# A nanobody against UPF0235 protein E6J17_04835

A surface that mixes acids, bases and exposed backbone poses a difficult recognition problem, because a partner must repay each polar group for the water it displaces. The UPF0235 protein E6J17_04835, from the Terrabacteria group, presents such a site, made of helical segments and a connecting loop.

Target sequence: MTENEVRFAVRLTPRGGSDAVEGVVDGVLRARVAAPPVEGAANQALLRLLADELGVARRAVRLVAGAAGRQKLVVVEGMTPGEVLARWPGLRV

Starting nanobody: EVQLVESGGGLVQAGESLRLSCAASGSLAGAKSAGWYRQPPGKQREGVAAIYRDGLIWYAESVKGRFAISKANAKNTVYLQMNSLRPEDTAVYYCKVIVGDDEYWGQGTQVTVSS

Predicted structure:
């Protein structure tokens, strides 16, 4: 079992028409999800999107902070900073 | 459930090549990712290479330019071509595949590189 974790900030736009990572701005990942910001639906859609993009199991991606706001702190288990940065250059990890 | 079996390890001299294979008991076409990890003697397991569903490939800096990962979906097999092997590449090599919410690992294959 690896103990590697990577933490990073995400700015999430709910009701964005589709689920997509939009890029990195000032070290922060920008993402949108179609789900509305109701009963955690947007948060769950975000975590699923990130797990799929990073190629990890859904349970490896967790929300650490920002459940109620657009600014999120996410942790990913089982990846190194290099692996995350290969997909999202410029992300502050 | 997916079972993974690695093969192709062995004892080689520095500078030689080996090709590792990871045969899966089920389809790899829908896997989120597939990769190779290694555990050197007395050290923690470390990532070596990964290939993702969208075709992105990652390599650890220590192996970049020497190792090549590939996936043959028709054979449900992931490969690691290891060229220009060095003594520090000595490790047990593990295959990992992510399918849905599940992480699967093989039992590992020993690679020993003598100087």
């Amino acid at each position: 079992m690896t103990e590697n974790e990577v933490r990073f900030a995400v700015r999430l736009t709910p009701r964005g028409g589709s689920d997509a990572v939009e890029g990195v701005v000032d070290g922060v990942l920008r993402a949108r999800v179609a789900a509305p910001p109701v009963e955690g639906a947007a948060n769950q859609a975000l975590l699923r999107l990130l797990a799929d993009e990073l190629g990890v199991a859904r349970r490896a991606v967790r929300l650490v902070a920002g459940a109620a706001g657009r600014q999120k702190l996410v942790v990913v288990e089982g990846m190194t900073p290099g692996e995350v940065l290969a997909r999202w250059p410029g992300l502050r990890v | 459930e997916v079972q993974l079996v690695e093969s192709g390890g062995g004892l080689v001299q520095a500078g030689e090549s080996l090709r590792l294979s990871c045969a899966a008991s089920g389809s790899l076409a829908g896997a989120k990712s597939a990769g190779w990890y290694r555990q050197p003697p007395g050290k923690q397991r470390e990532g070596v290479a990964a290939i993702y569903r969208d075709g992105l490939i990652w390599y650890a800096e220590s192996v970049k330019g020497r190792f090549a990962i590939s996936k043959a979906n028709a054979k449900n097999t992931v490969y690691l071509q290891m060229n220009s092997l060095r003594p520090e590449d000595t490790a047990v090599y593990y295959c990992k595949v992510i399918v849905g919410d599940d992480e699967y690992w093989g039992q590992g294959t020993q690679v020993t590189v003598s100087s």

All structures and effects on binding here come from computational prediction, not measurement. Numbering is sequential along each chain, not by an antibody scheme. Mutations are always in the binder, and each mutant is compared with its parent, the best design so far.

## The target's loop and neighbouring helix

The first mutant is Ser33→Arg/Ile98→Val. Ser33, in CDR1, touches the target's Gly55 and hydrogen-bonds to its backbone, while Ile98, in CDR3, rests on the target's Gly55 and Val56. With these mutations, predicted binding goes up, and the mutant becomes the parent. Arg33 gives up the hydrogen bond but forms a salt bridge with the target's Glu83, and Val98 retains only the Val56 contact. The new charge pair may help, although neither mutation is tested alone.

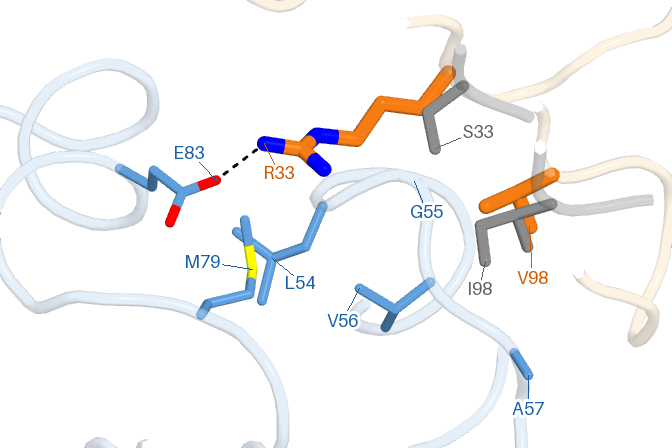
Ser33→Arg/Ile98→Val near the target's Gly55, Val56 and Glu83, with old side chains gray, new ones orange and target residues blue. The close-ups each come from a single predicted structure, whose polar contacts are dashed; a bond that most other predictions lack is treated as absent in the text.

Tyr52→Phe/Leu56→Tyr alters CDR2, where Tyr52 touches the target's Leu54 and Arg87, and Leu56 also meets Arg87. Carrying both, the binder is expected to attach less firmly. Tyr56 touches Arg87 and hydrogen-bonds to the target's Ala86 backbone, but Phe52 loses Arg87 and the binder's Trp58 loses Ala86. The new bond may not repay the disturbed packing.

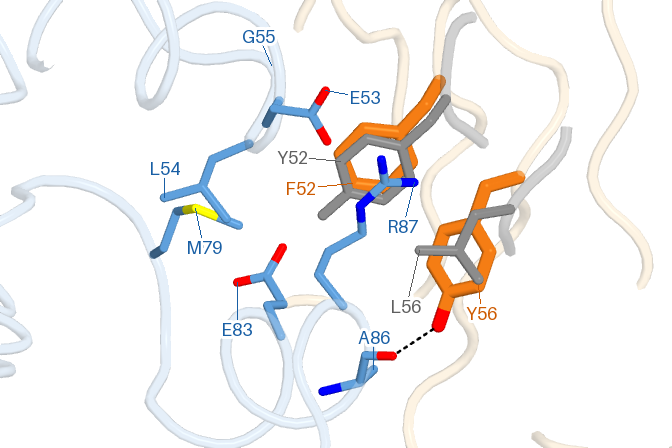
Tyr52→Phe/Leu56→Tyr beside the target's Leu54, Ala86 and Arg87.

Ala50→His/Asp102→Asn replaces two residues, in CDR2 and CDR3, that have no persistent target contact. Predicted affinity improves, and both are carried forward. His50 lies against the target's Glu83 and hydrogen-bonds to it, while the binder's Arg33 trades its salt bridge there for a bond to the target's Gly55 backbone. Asn102 still makes no lasting contact, so histidine is the likelier contributor.

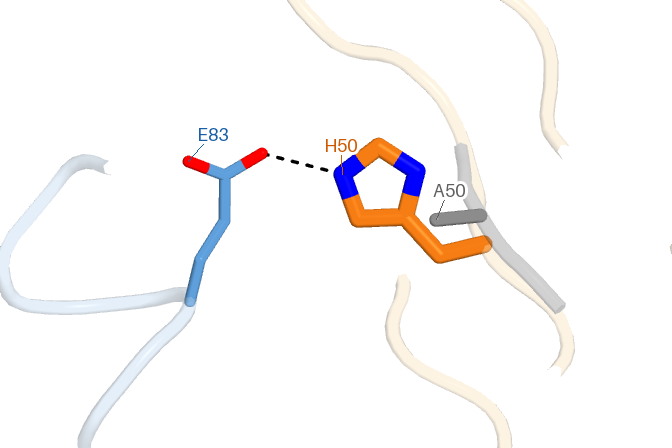
Ala50→His beside the target's Glu83.

Leu56→Ile rearranges a side chain lying against the target's Arg87. Relative to the parent, this makes a poorer binder in the model. Isoleucine touches the same residue, so the contacts do not explain the loss; branching nearer the backbone may fit less comfortably.

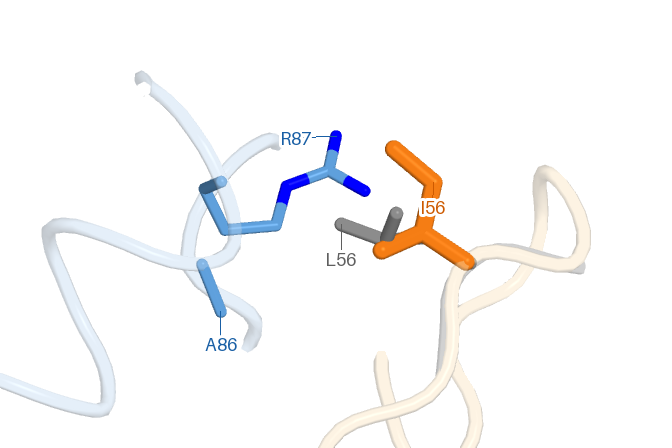
Leu56→Ile beside the target's Ala86 and Arg87.

## The acidic residues Asp52 and Glu83 of the target

Lys32→Arg/Arg33→Ser changes adjacent CDR1 residues. Lys32 forms a salt bridge with the target's Asp52, touches Gly55 and hydrogen-bonds to the Val56 backbone, while Arg33 bonds to the target's Gly55. The mutant is a far weaker predicted binder than its parent. Ser33 preserves the Gly55 contacts and Arg32 the salt bridge, but the bond to Val56 disappears, which may account for part of the loss.

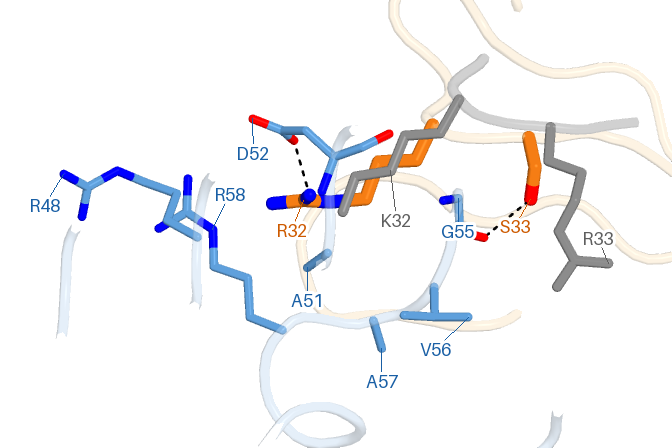
Lys32→Arg/Arg33→Ser near the target's Asp52, Gly55 and Val56.

Lys32→Arg/Trp58→Tyr pairs the same lysine replacement with a smaller ring at Trp58, a CDR2 residue covering the target's Glu83 and Ala86. Computed binding goes down. Both new residues keep their predecessors' contacts, and the binder's Arg53 even gains a salt bridge to the target's Asp52. The contacts offer no explanation, and either mutation could be responsible.

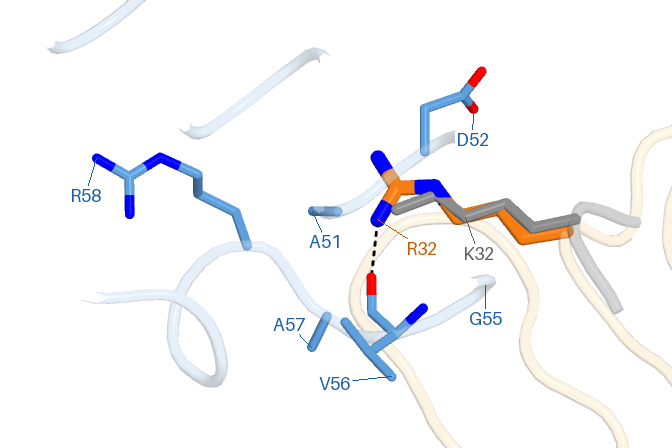
Lys32→Arg near the target's Asp52, Gly55 and Val56.

Trp58→Lys puts a flexible cation in place of the ring over the target's Glu83 and Ala86. The binder is predicted to attach far less firmly. Lys58 touches Ala86 but forms no salt bridge with Glu83, and the binder's His50 loses its packing on that glutamate. This patch of helix seems to need a broad surface more than an opposite charge.

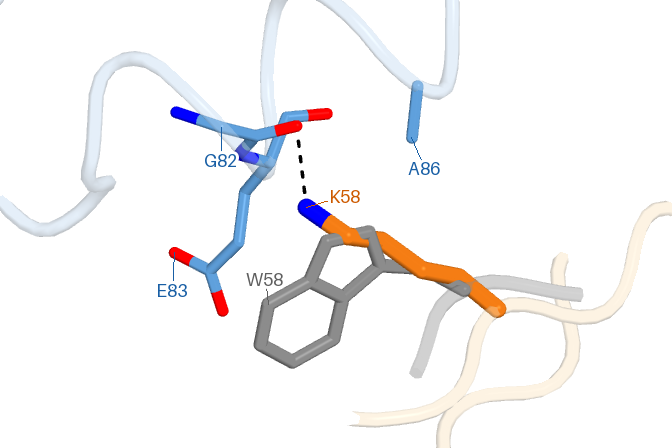
Trp58→Lys beside the target's Gly82, Glu83 and Ala86.

His50→Ala removes the imidazole bonded to the target's Glu83, leaving the binder's Asn102 in place. Modelled affinity worsens. Alanine makes no stable contact, and the return of the salt bridge from the binder's Arg33 to Glu83 does not compensate. This reversion isolates His50 as a contributor, probably because it both covers the glutamate and bonds to it.

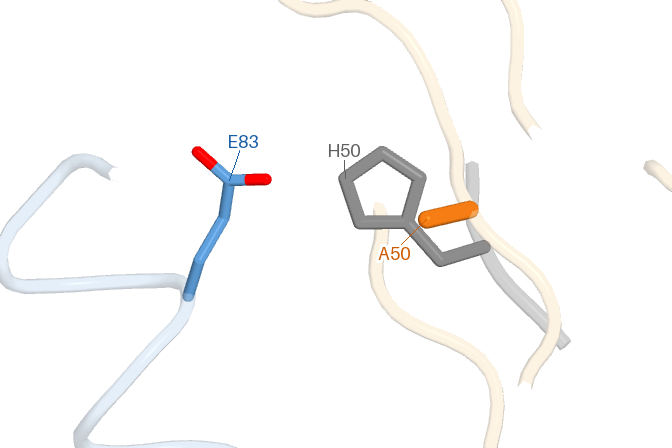
His50→Ala beside the target's Glu83.

## Charges at the two ends of the site

Lys32→Met/Asp101→Asn neutralizes two charges. Lys32 pairs with the target's Asp52, and Asp101, in CDR3, lies against the target's Ala57 and Arg58, making backbone hydrogen bonds with Arg58 and Arg59. The result is a poorer predicted binder than the parent. Met32 merely touches Asp52, and Asn101 keeps only the Arg58 bond. Lost polar contacts at either position could explain the decline.

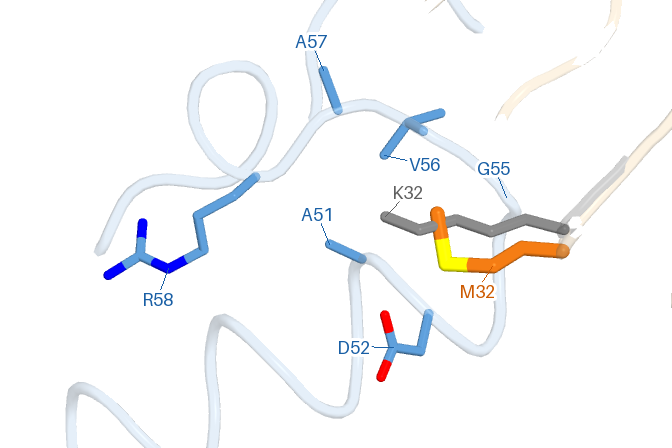
Lys32→Met near the target's Asp52, Gly55 and Val56.

Asp54→Thr/Asp101→Asn removes two acids: Asp54, in CDR2, which forms a salt bridge with the target's Arg87, and Asp101, beside the target's Arg58 and Arg59. This mutant is computed to be far weaker than the parent. No reliable bound arrangement emerges, so new contacts cannot be described. Both acids plausibly complement the target's arginines, but their contributions are not separated.

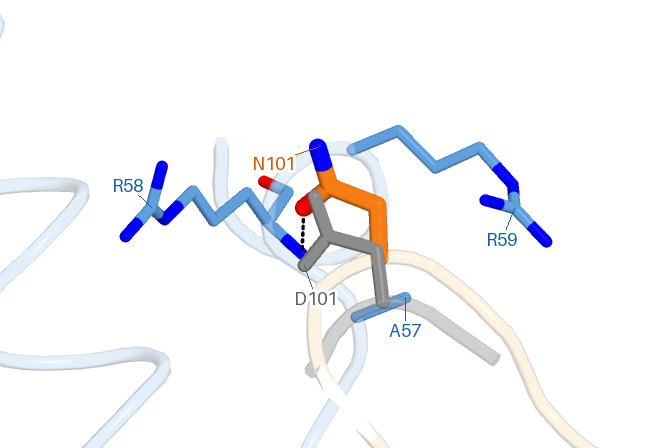
Asp101→Asn near the target's Ala57, Arg58 and Arg59.

## Around the target's Leu54 and Gly55

Tyr52→Arg replaces the ring resting on the target's Leu54. Predicted binding goes down sharply, and the model cannot place the binder with confidence. A cation is probably ill suited to a spot beside a leucine and near the target's positively charged Arg87.

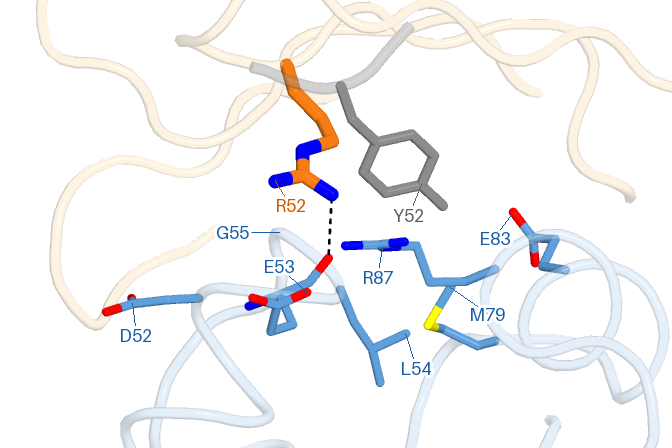
Tyr52→Arg near the target's Leu54, Glu83 and Arg87.

Tyr52→Met/Trp58→Asn removes the rings touching the target's Leu54 and its Glu83 and Ala86, respectively. Carrying this pair, the binder is expected to hold far less firmly. Met52 reaches the target's Leu54 and Gly55, but Asn58 retains only Glu83, and the binder's Arg33 shifts its bonding from Gly55 to Glu83. Reduced aromatic surface is a likely cause, consistent with the lysine result at binder position 58.

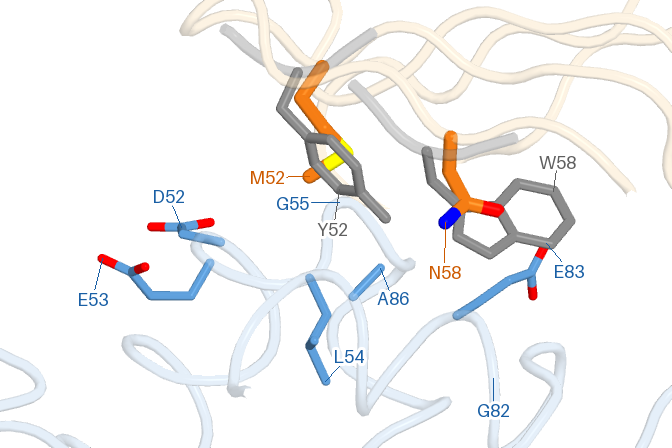
Tyr52→Met/Trp58→Asn near the target's Leu54, Gly55, Glu83 and Ala86.

Arg33→Trp/Tyr52→Thr changes the residue bonded to the target's Gly55 backbone and the one touching its Leu54. Predicted affinity worsens greatly, and the bound geometry becomes uncertain. Tryptophan might crowd the loop, or threonine might be too short to cover the leucine.

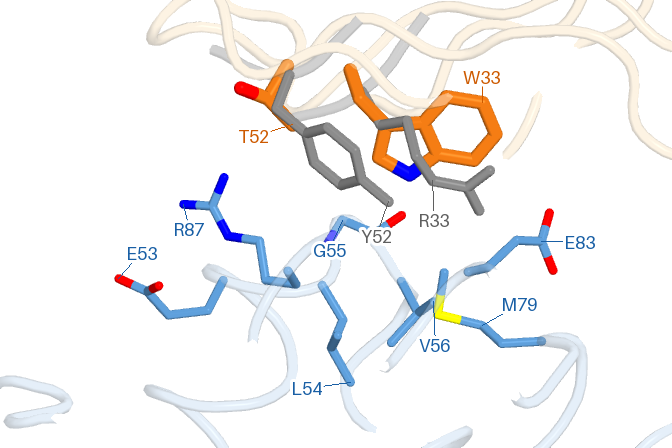
Arg33→Trp/Tyr52→Thr, laid onto the parent's pose, near the target's Leu54 and Gly55.

## Along the target's loop and back to the helix

Leu56→Val/Val98→His alters the binder's nonpolar contacts with the target's Arg87 and Val56, respectively. In the model, this makes a much poorer binder than the parent. Both contacts persist and His98 also reaches the target's Gly55, but the binder's Lys32 loses its backbone bond to the target's Val56. Histidine may crowd that bond, while valine shares the early branching of the isoleucine tried at binder position 56.

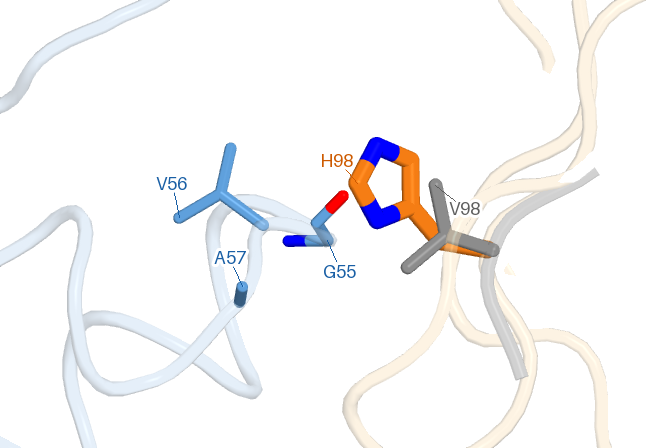
Val98→His beside the target's Gly55, Val56 and Ala57.

Lys32→Tyr/Arg33→Gln removes both CDR1 cations, which engage the target's Asp52 and the backbone of its Gly55 and Val56. The mutant is predicted to be far weaker than the parent, with no dependable docking geometry. Neither replacement can form a salt bridge with Asp52, which may be part of the reason.

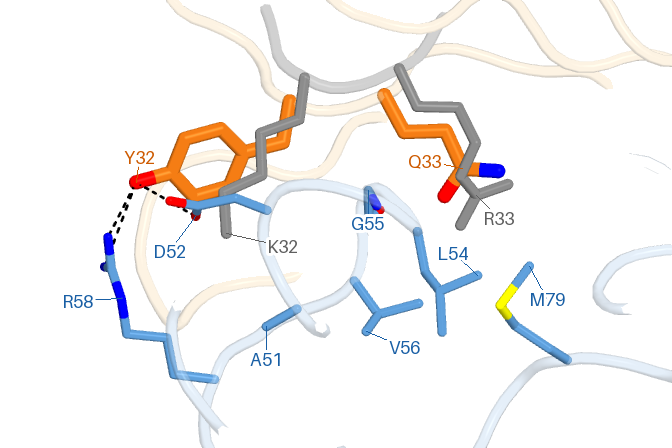
Lys32→Tyr/Arg33→Gln near the target's Asp52, Gly55 and Val56.

Asp101→Tyr puts a ring in place of the acid alongside the target's Ala57, Arg58 and Arg59. Computed binding falls steeply. Tyr101 still touches Arg58 and keeps the backbone bond with Arg59, but loses the Ala57 contact and the bond to the Arg58 backbone. A compact carboxylate appears better suited to this basic stretch.

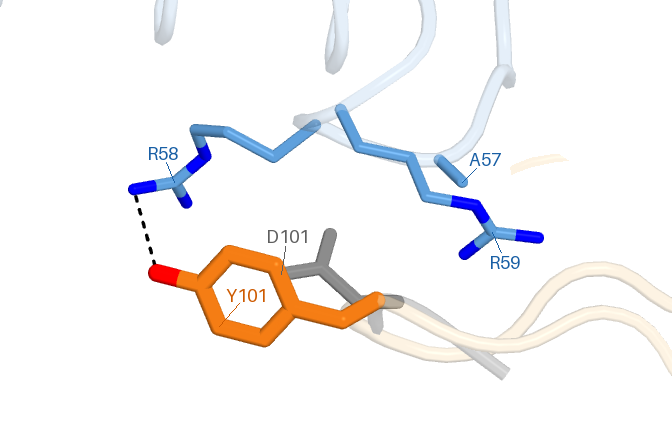
Asp101→Tyr near the target's Ala57, Arg58 and Arg59.

Tyr52→Trp enlarges the ring resting on the target's Leu54. Carrying it, the binder is predicted to attach more firmly, and the mutation is kept. Trp52 touches both Leu54 and the target's Arg87, and hydrogen-bonds to the Leu54 backbone. The binder's Arg33 also bonds to that backbone, and its Asp101 pairs with the target's Arg48, although its Lys32 comes near that like charge. Indole probably succeeds by combining a broad face with a hydrogen-bond donor.

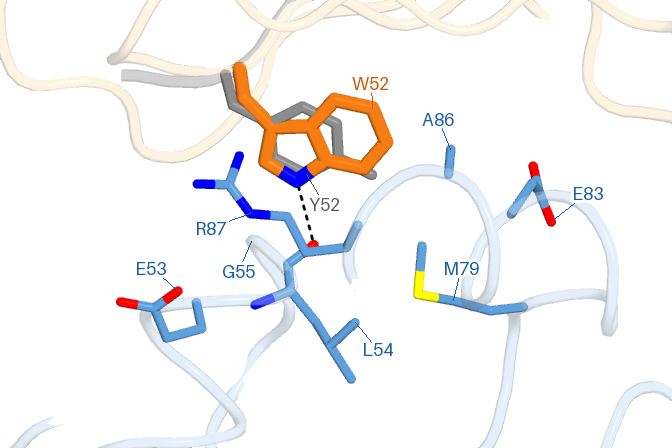
Tyr52→Trp near the target's Leu54, Gly55 and Arg87.

## What the site asks of a binder

The best design carries Ser33→Arg/Ala50→His/Tyr52→Trp/Ile98→Val/Asp102→Asn. Its interface is confidently modelled, and its predicted binding is far better than that of the starting nanobody.

Final sequence: EVQLVESGGGLVQAGESLRLSCAASGSLAGAKRAGWYRQPPGKQREGVAHIWRDGLIWYAESVKGRFAISKANAKNTVYLQMNSLRPEDTAVYYCKVVVGDNEYWGQGTQVTVSS

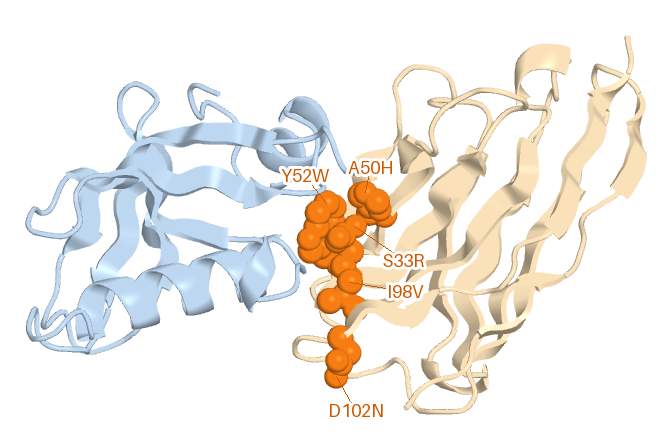
The final complex, with the target pale blue, the binder pale orange and side chains that differ from the start as orange spheres.

The predictions favor rings in CDR2: Trp52 across the target's Leu54 and Arg87, His50 bonded to its Glu83, and Trp58 over its Gly82, Glu83 and Ala86. The binder's Leu56 does better than isoleucine against Arg87, and its Asp101 better than tyrosine near the target's Arg48, Arg58 and Arg59.

On evidence from paired mutations only, they also favor keeping the binder's Lys32 opposite the target's Asp52, Asp54 opposite its Arg87, and Arg33 and a small nonpolar residue 98 along its Gly55–Val56 loop.

The changes to avoid are cations in place of the rings at binder positions 52 and 58, a bulky ring at 101, and wholesale neutralization of the interface charges. Even conservative substitutions can lower predicted affinity while leaving the same residues in contact.